# Mutating a minibinder against a DUF1798 family protein

The target was a DUF1798 family protein from Heyndrickxia.

Target sequence: MELRHLIDLNRQLIEYTEQLSNIYHEVKETGEEKDFFSEVKPFCDRLKEVIDEWLPLAKVWVAENRPKHLFVLQLEHTAENLQMVSVRAFYPSSSRKMVLDHFQSVKYILARLQEELERA

Starting binder sequence: NRELTPEQEAEFARLIRRFAAELEEDNGGKPIDLDNMSPEQAARYIKQLLQFAYVALERVRSQ

A model of the two together, with the target as the first chain:
Amino acid sequence: MELRHLIDLNRQLIEYTEQLSNIYHEVKETGEEKDFFSEVKPFCDRLKEVIDEWLPLAKVWVAENRPKHLFVLQLEHTAENLQMVSVRAFYPSSSRKMVLDHFQSVKYILARLQEELERA
Amino acid sequence: NRELTPEQEAEFARLIRRFAAELEEDNGGKPIDLDNMSPEQAARYIKQLLQFAYVALERVRSQ
């Protein structure tokens, strides 16, 4: 039950990351900012709720199962980076390098964790 | 009524400093100078910082 819940949470984070990437490219293309109270804050709040539930479960699972090349510290950095990019992606002034670096690192870890969880 | 512990204060400050460093990168790596910004530029900077600070504070307090 907790494993299936963690698998579902991890899939949700993958989907949120893809949504953020799409939002970022739209915002960069149009140059138009999204409304903070009606779009940005609600998105960040929903994402925060999933991250807050995912991180403790993911940390316990990785600490107990010790999958190859996947460490607890990487999960912590992923949560932090995802929360940072969830703000930055909505603003056209954001550095493309910084935002894409965050997306790349987050996507890599979430995909690695998904692979390990589905093997178990 | 809940005050942050010293550890929570340190973590919050670290997150804010990291976020502020990214905002400086948007400004070509130059320090943000609120005294010489247009009102629109200042509002954009402050709005982003407040948005992230809200999320960061909530996260730190839940720990």
């Amino acid at each position: 039950m907790e494993l299936r819940h963690l698998i579902d949470l991890n899939r949700q984070l993958i989907e949120y990351t893809e949504q953020l990437s799409n939002i970022y490219h739209e915002v960069k293309e149009t140059g138009e900012e999204k409304d903070f109270f009606s779009e940005v804050k609600p998105f960040c709040d929903r994402l925060k709720e999933v991250i807050d539930e995912w991180l403790p479960l993911a940390k316990v699972w990785v600490a107990e199962n010790r999958p190859k090349h996947l460490f607890v510290l990487q999960l912590e950095h992923t949560a932090e980076n995802l929360q940072m990019v969830s703000v930055r992606a909505f603003y056209p002034s954001s550095s493309r390098k910084m935002v894409l670096d965050h997306f790349q690192s987050v996507k890599y870890i979430l995909a690695r964790l998904q692979e390990e969880l589905e093997r178990a | 009524n809940r005050e942050l512990t010293p550890e929570q204060e340190a973590e919050f400050a670290r997150l804010i400093r990291r976020f502020a460093a990214e905002l400086e990168e948007d400004n070509g790596g130059k320090p943000i100078d609120l005294d010489n910004m247009s009102p629109e530029q200042a509002a954009r900077y402050i709005k982003q910082l407040l948005q992230f600070a809200y999320v960061a504070l909530e996260r730190v307090r839940s720990q």

All structures and binding outcomes here were computed by a prediction model, not measured.

## Step 1: E to Q at position 22, E to F at 25, Q to I at 51

Binder E22 formed a salt bridge with target R88, hydrogen-bonded to H102 and lay against M84 and M98. Binder E25 touched target M98, while Q51 met the target's F36, V40 and V87.

Predicted affinity was far lower, so the starting design remained the parent sequence. The variant could not be placed reliably, leaving the cause unclear.

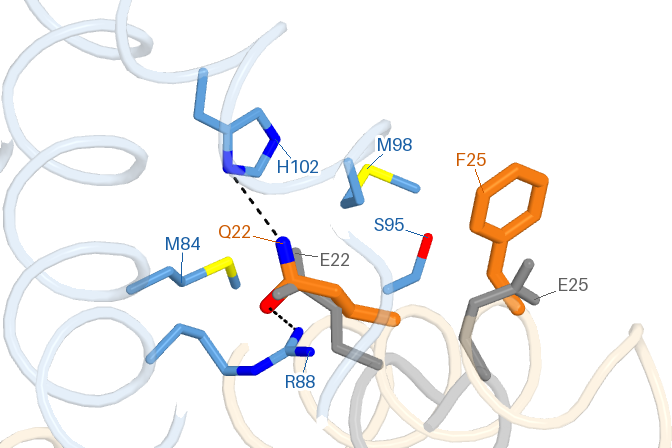
E to Q at position 22 and E to F at 25 (old side chains gray, new orange), near target R88, M98 and H102 (blue). The close-ups each come from a single predicted structure, whose polar contacts are dashed; the text follows the consensus of the predictions, so the two can differ.

## Step 2: E to D at position 58, R to Q at 59

On the binder's second helix, E58 touched target K48, while R59 met target A79 and hydrogen-bonded to Q83.

The pair came out ahead in the prediction and entered the parent sequence. In a shifted pose, D58 formed a salt bridge with target K41, despite the target's like-charged D45 nearby. Q59 kept the hydrogen bond and reached target K48. Binder Y54 and V55 gained contact with target F36, so better nonpolar packing may have contributed.

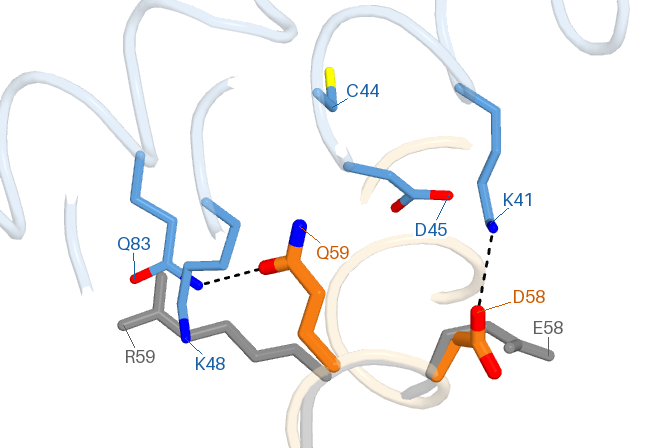
E to D at position 58 and R to Q at 59 near target K41, K48 and Q83, with the old binder overlaid on the new pose.

## Step 3: R to Q at position 18, E to I at 22

Binder R18 and E22, on the first helix, paired with target E80 and R88. Replacing them was predicted to destabilize the complex severely. No dependable pose emerged, possibly because both salt bridges were removed.

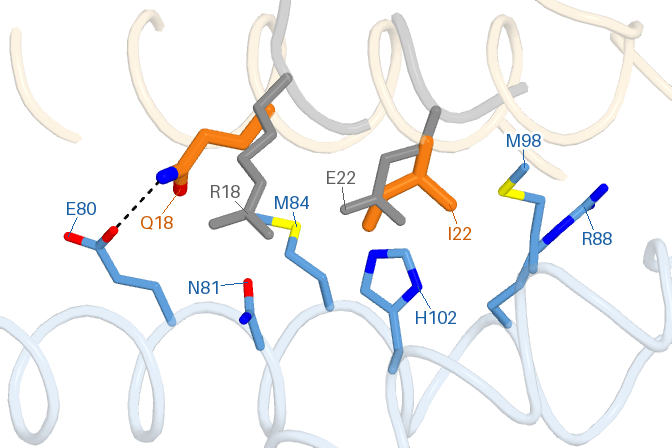
R to Q at position 18 and E to I at 22, near target E80 and R88.

## Step 4: L to W at position 23, F to E at 52

Binder L23 grazed target R88, and F52 rested on target M84 and V87. The variant fell far behind in the prediction, and its placement was uncertain. Burying a charge against nonpolar residues could be costly, as could accommodating tryptophan.

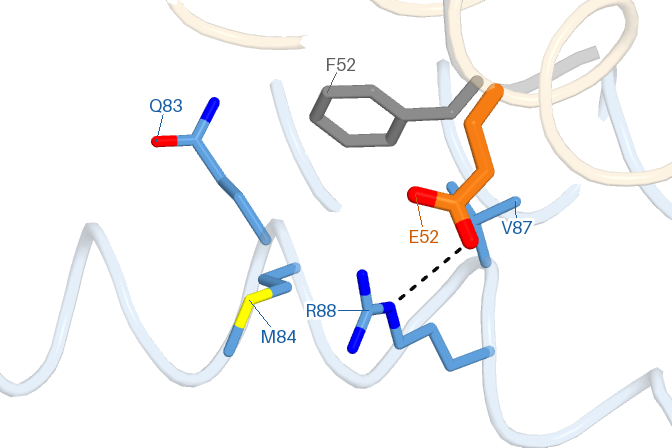
F to E at position 52, beside target M84 and V87.

## Step 5: E to L at position 22, Q to K at 41

Binder E22 linked target R88 and H102, whereas binder Q41 had no lasting contact. Predicted affinity dropped. L22 touched only target M84 and the new lysine stayed unengaged, suggesting that the lost polar bonds mattered.

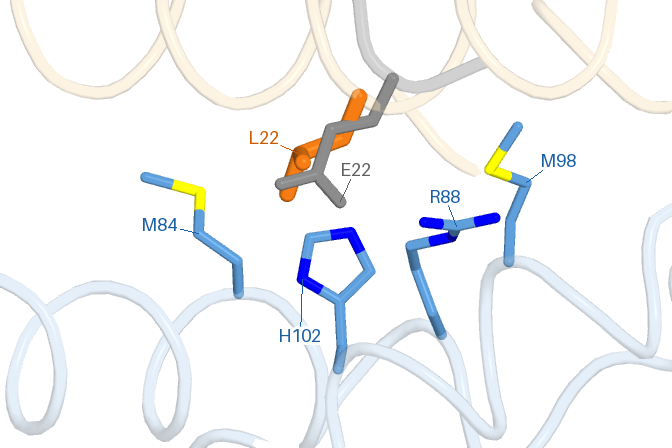
E to L at position 22, near target M84, R88 and H102.

## Step 6: E to R at position 3, E to F at 22

Binder E3 sat in a loop off the interface, while E22 bonded to target R88 and H102. These mutations were predicted to be harmful. F22 lay against both partners, but its ring probably could not compensate for the salt bridge and hydrogen bond.

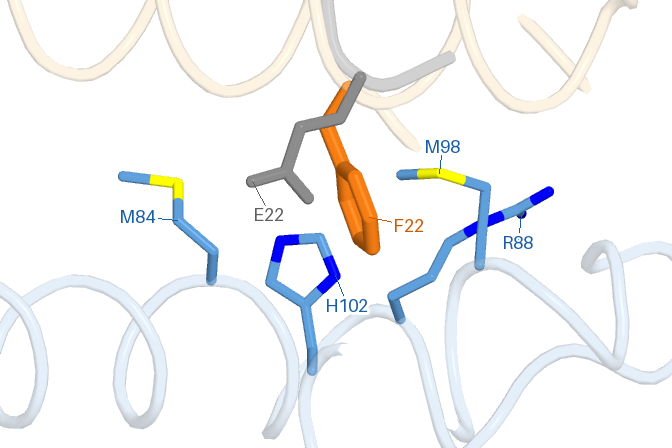
E to F at position 22, beside target R88 and H102.

## Step 7: R to K at position 2, I to A at 46, V to I at 55

Of these binder residues, only V55 consistently touched the target, at F36 and C44. Predicted affinity was essentially unchanged, and the parent sequence stayed. I55 additionally reached target K41, without evident benefit in this combination.

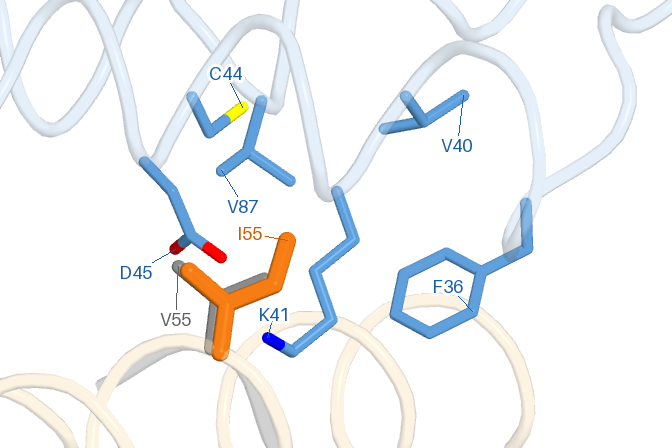
V to I at position 55, near target F36, K41 and C44.

## Step 8: Q to A at position 51, V to I at 55

Binder Q51 touched target F36 and hydrogen-bonded to Y91. A helical turn away, V55 met target F36 and C44.

This variant came out far ahead in the prediction and became the parent sequence. A51 touched both aromatic residues without the hydrogen bond, and I55 again reached target K41. Because the isoleucine had appeared in a neutral step, alanine was the likelier contributor, perhaps letting the helix sit closer, though it was never tried alone.

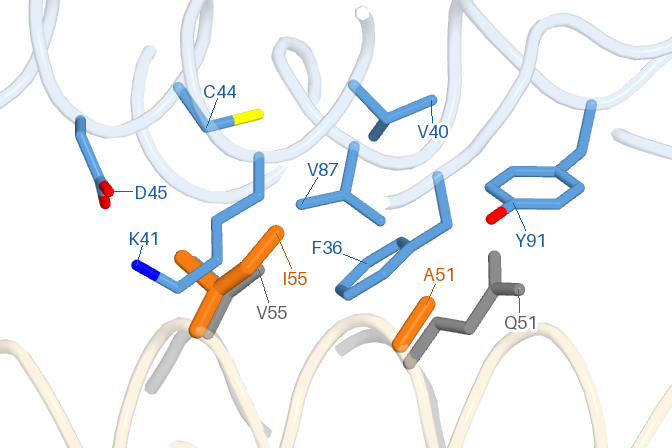
Q to A at position 51 and V to I at 55, near target F36, C44 and Y91.

## Step 9: R to M at position 14, E to D at 22, F to M at 52

Binder R14 and E22 paired with target E80 and R88, while F52 covered target M84 and V87. Predicted affinity fell sharply. D22 preserved its predecessor's contacts, but M14 lost the salt bridge and M52 lost target M84, making those mutations the likelier causes.

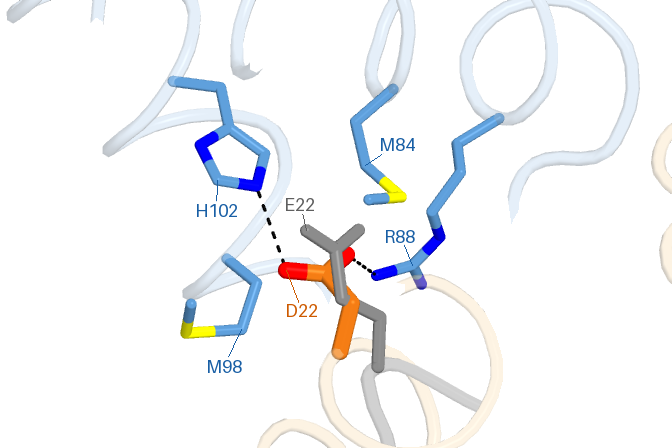
E to D at position 22, near target R88 and H102.

## Step 10: I to D at position 55, Q to K at 59

Binder I55 nestled against target F36, K41 and C44, and Q59 hydrogen-bonded to target Q83. The pair was predicted to be very harmful. D55 gave up that packing and sat near target D45, probably adding repulsion, while K59 lost the hydrogen bond.

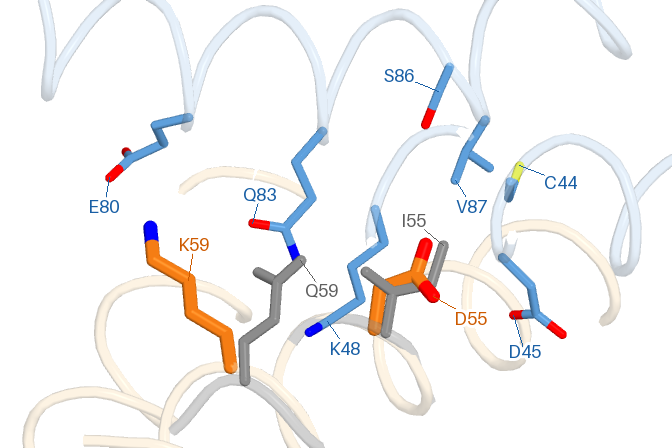
I to D at position 55 and Q to K at 59 near target D45 and Q83, with the old binder overlaid on the new pose.

## Step 11: R to K at position 18, E to L at 22

Binder R18 bonded to target E80 and N81, and E22 to target R88 and H102. The prediction put this variant behind. K18 kept its salt bridge but lost the hydrogen bond to N81, and L22 offered only packing, so missing polar bonds were a plausible cause.

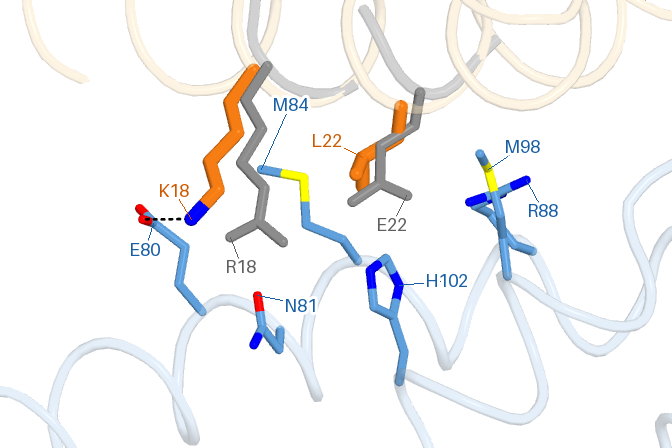
R to K at position 18 and E to L at 22, near target E80, N81 and R88.

## Step 12: E to Q at position 22, Q to V at 48, Q to Y at 63

Binder E22 paired with target R88, and Q48 hydrogen-bonded to target R88, S93 and S94. The binder's terminal Q63 brushed target K48.

Predicted affinity was lower. Q22 held R88 without a salt bridge, and V48 retained only target Y91. A new hydrogen bond from Y63 to target K48 apparently did not offset the losses.

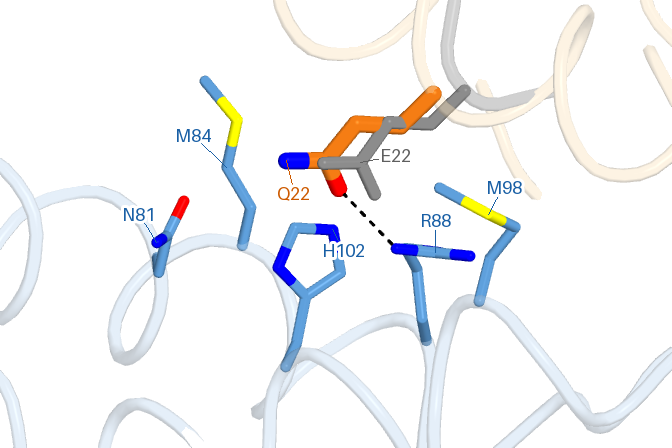
E to Q at position 22, beside target M84 and R88.

## Step 13: R to L at position 14, F to S at 19, L to I at 23

Binder R14 paired with target E80, F19 covered target M84, V87 and R88, and L23 skimmed that arginine. The mutations were predicted to destabilize the complex greatly. L14 disengaged, S19 hardly reached the target and I23 stayed marginal. Lost aromatic packing and charge pairing may both have counted.

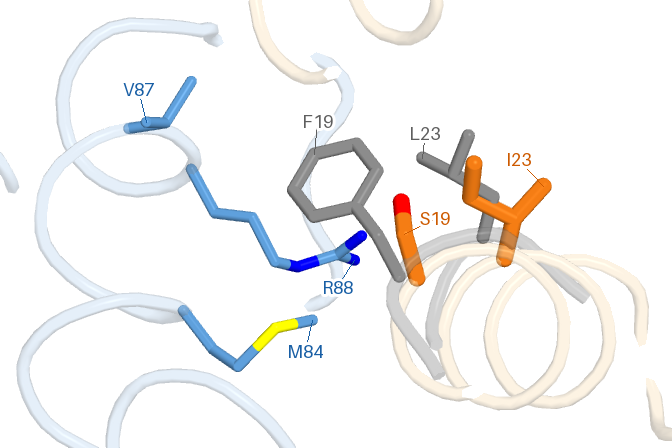
F to S at position 19 and L to I at 23, near target M84, V87 and R88.

## Step 14: F to H at position 52, Q to A at 63

Binder F52 lay on target M84 and V87, while Q63 was peripheral. This design trailed the parent sequence in the prediction. H52 kept only V87, and binder F19 also lost packing, suggesting that a smaller, polar ring suited this patch poorly.

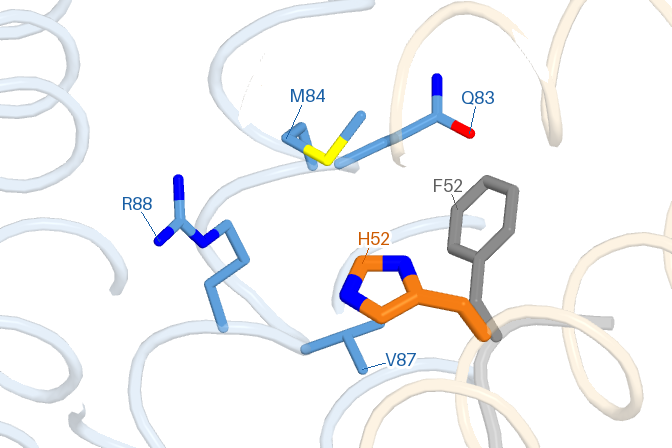
F to H at position 52, beside target M84 and V87.

## Step 15: E to L at position 22, D to Q at 26

Both binder acids paired with target R88, and D26 also hydrogen-bonded to the backbone of target S95. Predicted affinity declined. L22 touched target M84 and Q26 met target R88 and M98, but neither supplied the negative charge that the arginine seemed to favor.

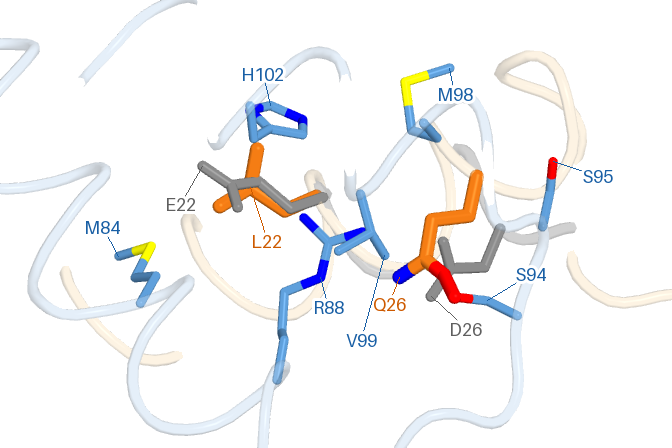
E to L at position 22 and D to Q at 26 near target R88 and S95, with the old binder overlaid on the new pose.

## Step 16: R to T at position 18, F to W at 52, I to Y at 55

Binder R18 bonded to target E80 and N81, F52 covered target M84 and V87, and I55 met target F36, K41 and C44.

The variant landed far behind in the prediction. T18 lost its polar bonds, W52 traded V87 for target Q83, and Y55 left F36 while gaining hydrogen bonds. The larger rings may have fitted poorly, though losing arginine could also explain the result.

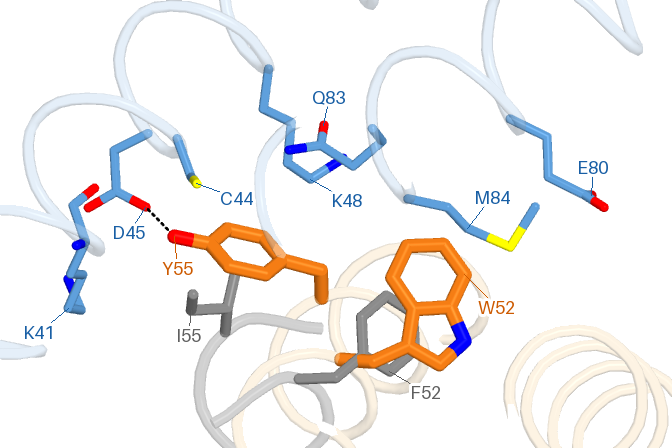
F to W at position 52 and I to Y at 55, near target K41, Q83 and M84.

## Step 17: R to Q at position 44, A to V at 51, I to F at 55

Binder R44 grazed target S93, while A51 and I55 shared target F36. The combination was predicted to be harmful. Q44 stayed marginal, and V51 and F55 retained the earlier packing. Binder D26 and Q48 lost hydrogen bonds, perhaps because the added bulk disturbed the fit.

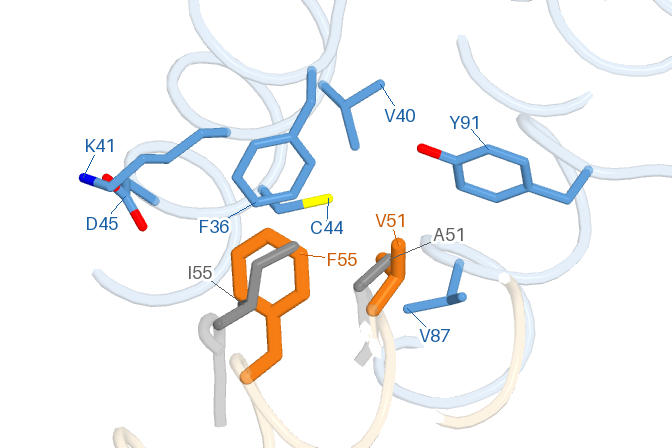
A to V at position 51 and I to F at 55, near target F36, V87 and Y91.

## Step 18: S to P at position 38, L to I at 49

Neither the binder's loop residue S38 nor its helical L49 had a steady target partner. The mutations were predicted to be harmless but brought no gain and were not kept. Both replacements stayed off the interface, which probably limited their effect.

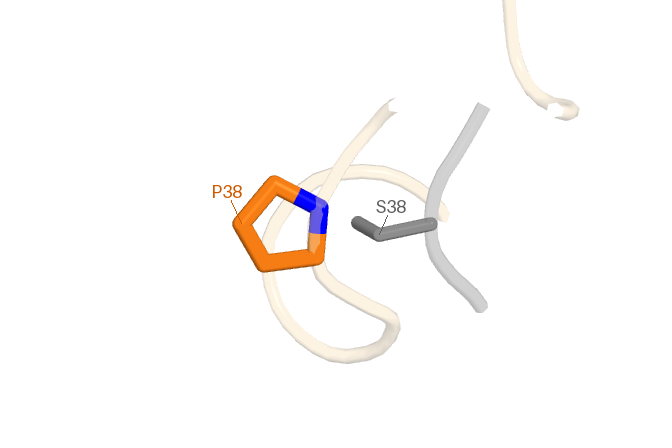
S to P at position 38, with no target residue close enough to draw.

## Step 19: D to E at position 26, R to H at 44, L to K at 50

Binder D26 paired with target R88 and touched the target's loop at S94 and S95. Binder R44 only brushed that loop, and L50 had no lasting contact.

The mutations were predicted to stabilize the complex and were kept. E26 preserved the salt bridge and hydrogen-bonded to target S93, H44 bonded to the backbone of target Y91 and P92, and K50 remained unengaged. A better grip on the loop was a plausible reason, although binder Q48 lost its bonds to target S93 and S94 and no mutation was isolated.

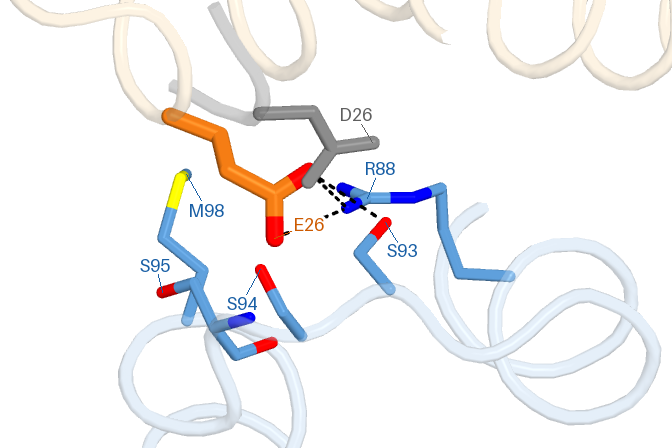
D to E at position 26, near target R88, S93 and S95.

## The final design

The best design combined the mutations from steps 2, 8 and 19, with predicted affinity far above that of the start.

Final binder sequence: NRELTPEQEAEFARLIRRFAAELEEENGGKPIDLDNMSPEQAAHYIKQLKAFAYIALDQVRSQ

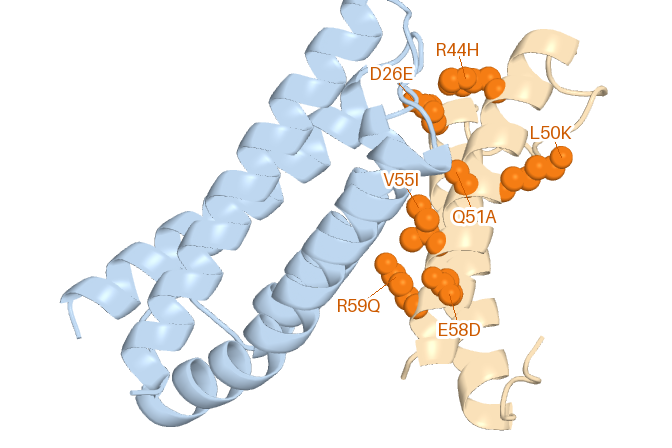
The final complex, with the target pale blue, the binder pale orange and side chains that differ from the start as orange spheres.

## What this target wants from a binder

On the binder's first helix, the predictions favored complementary polar residues: arginines at 14 and 18 facing target E80 and N81, and acids at 22 and 26 facing target R88. Every variant that removed the charge at 22 fell behind.

For packing, they favored phenylalanines at binder positions 19 and 52 over target M84 and V87, with a small alanine at 51, tyrosine at 54 and a medium-sized isoleucine at 55 around target F36. At the edges, the preferred design used H44 and Q48 to hydrogen-bond to the target's loop backbone, and K47, D58 and Q59 to engage target E33, K41 and Q83.

The predictions disfavored acids at binder positions 52 and 55, loss of either phenylalanine, and extra bulk at 51, 52 or 55. Since mutations always came in groups, each preference for a single position remained an inference.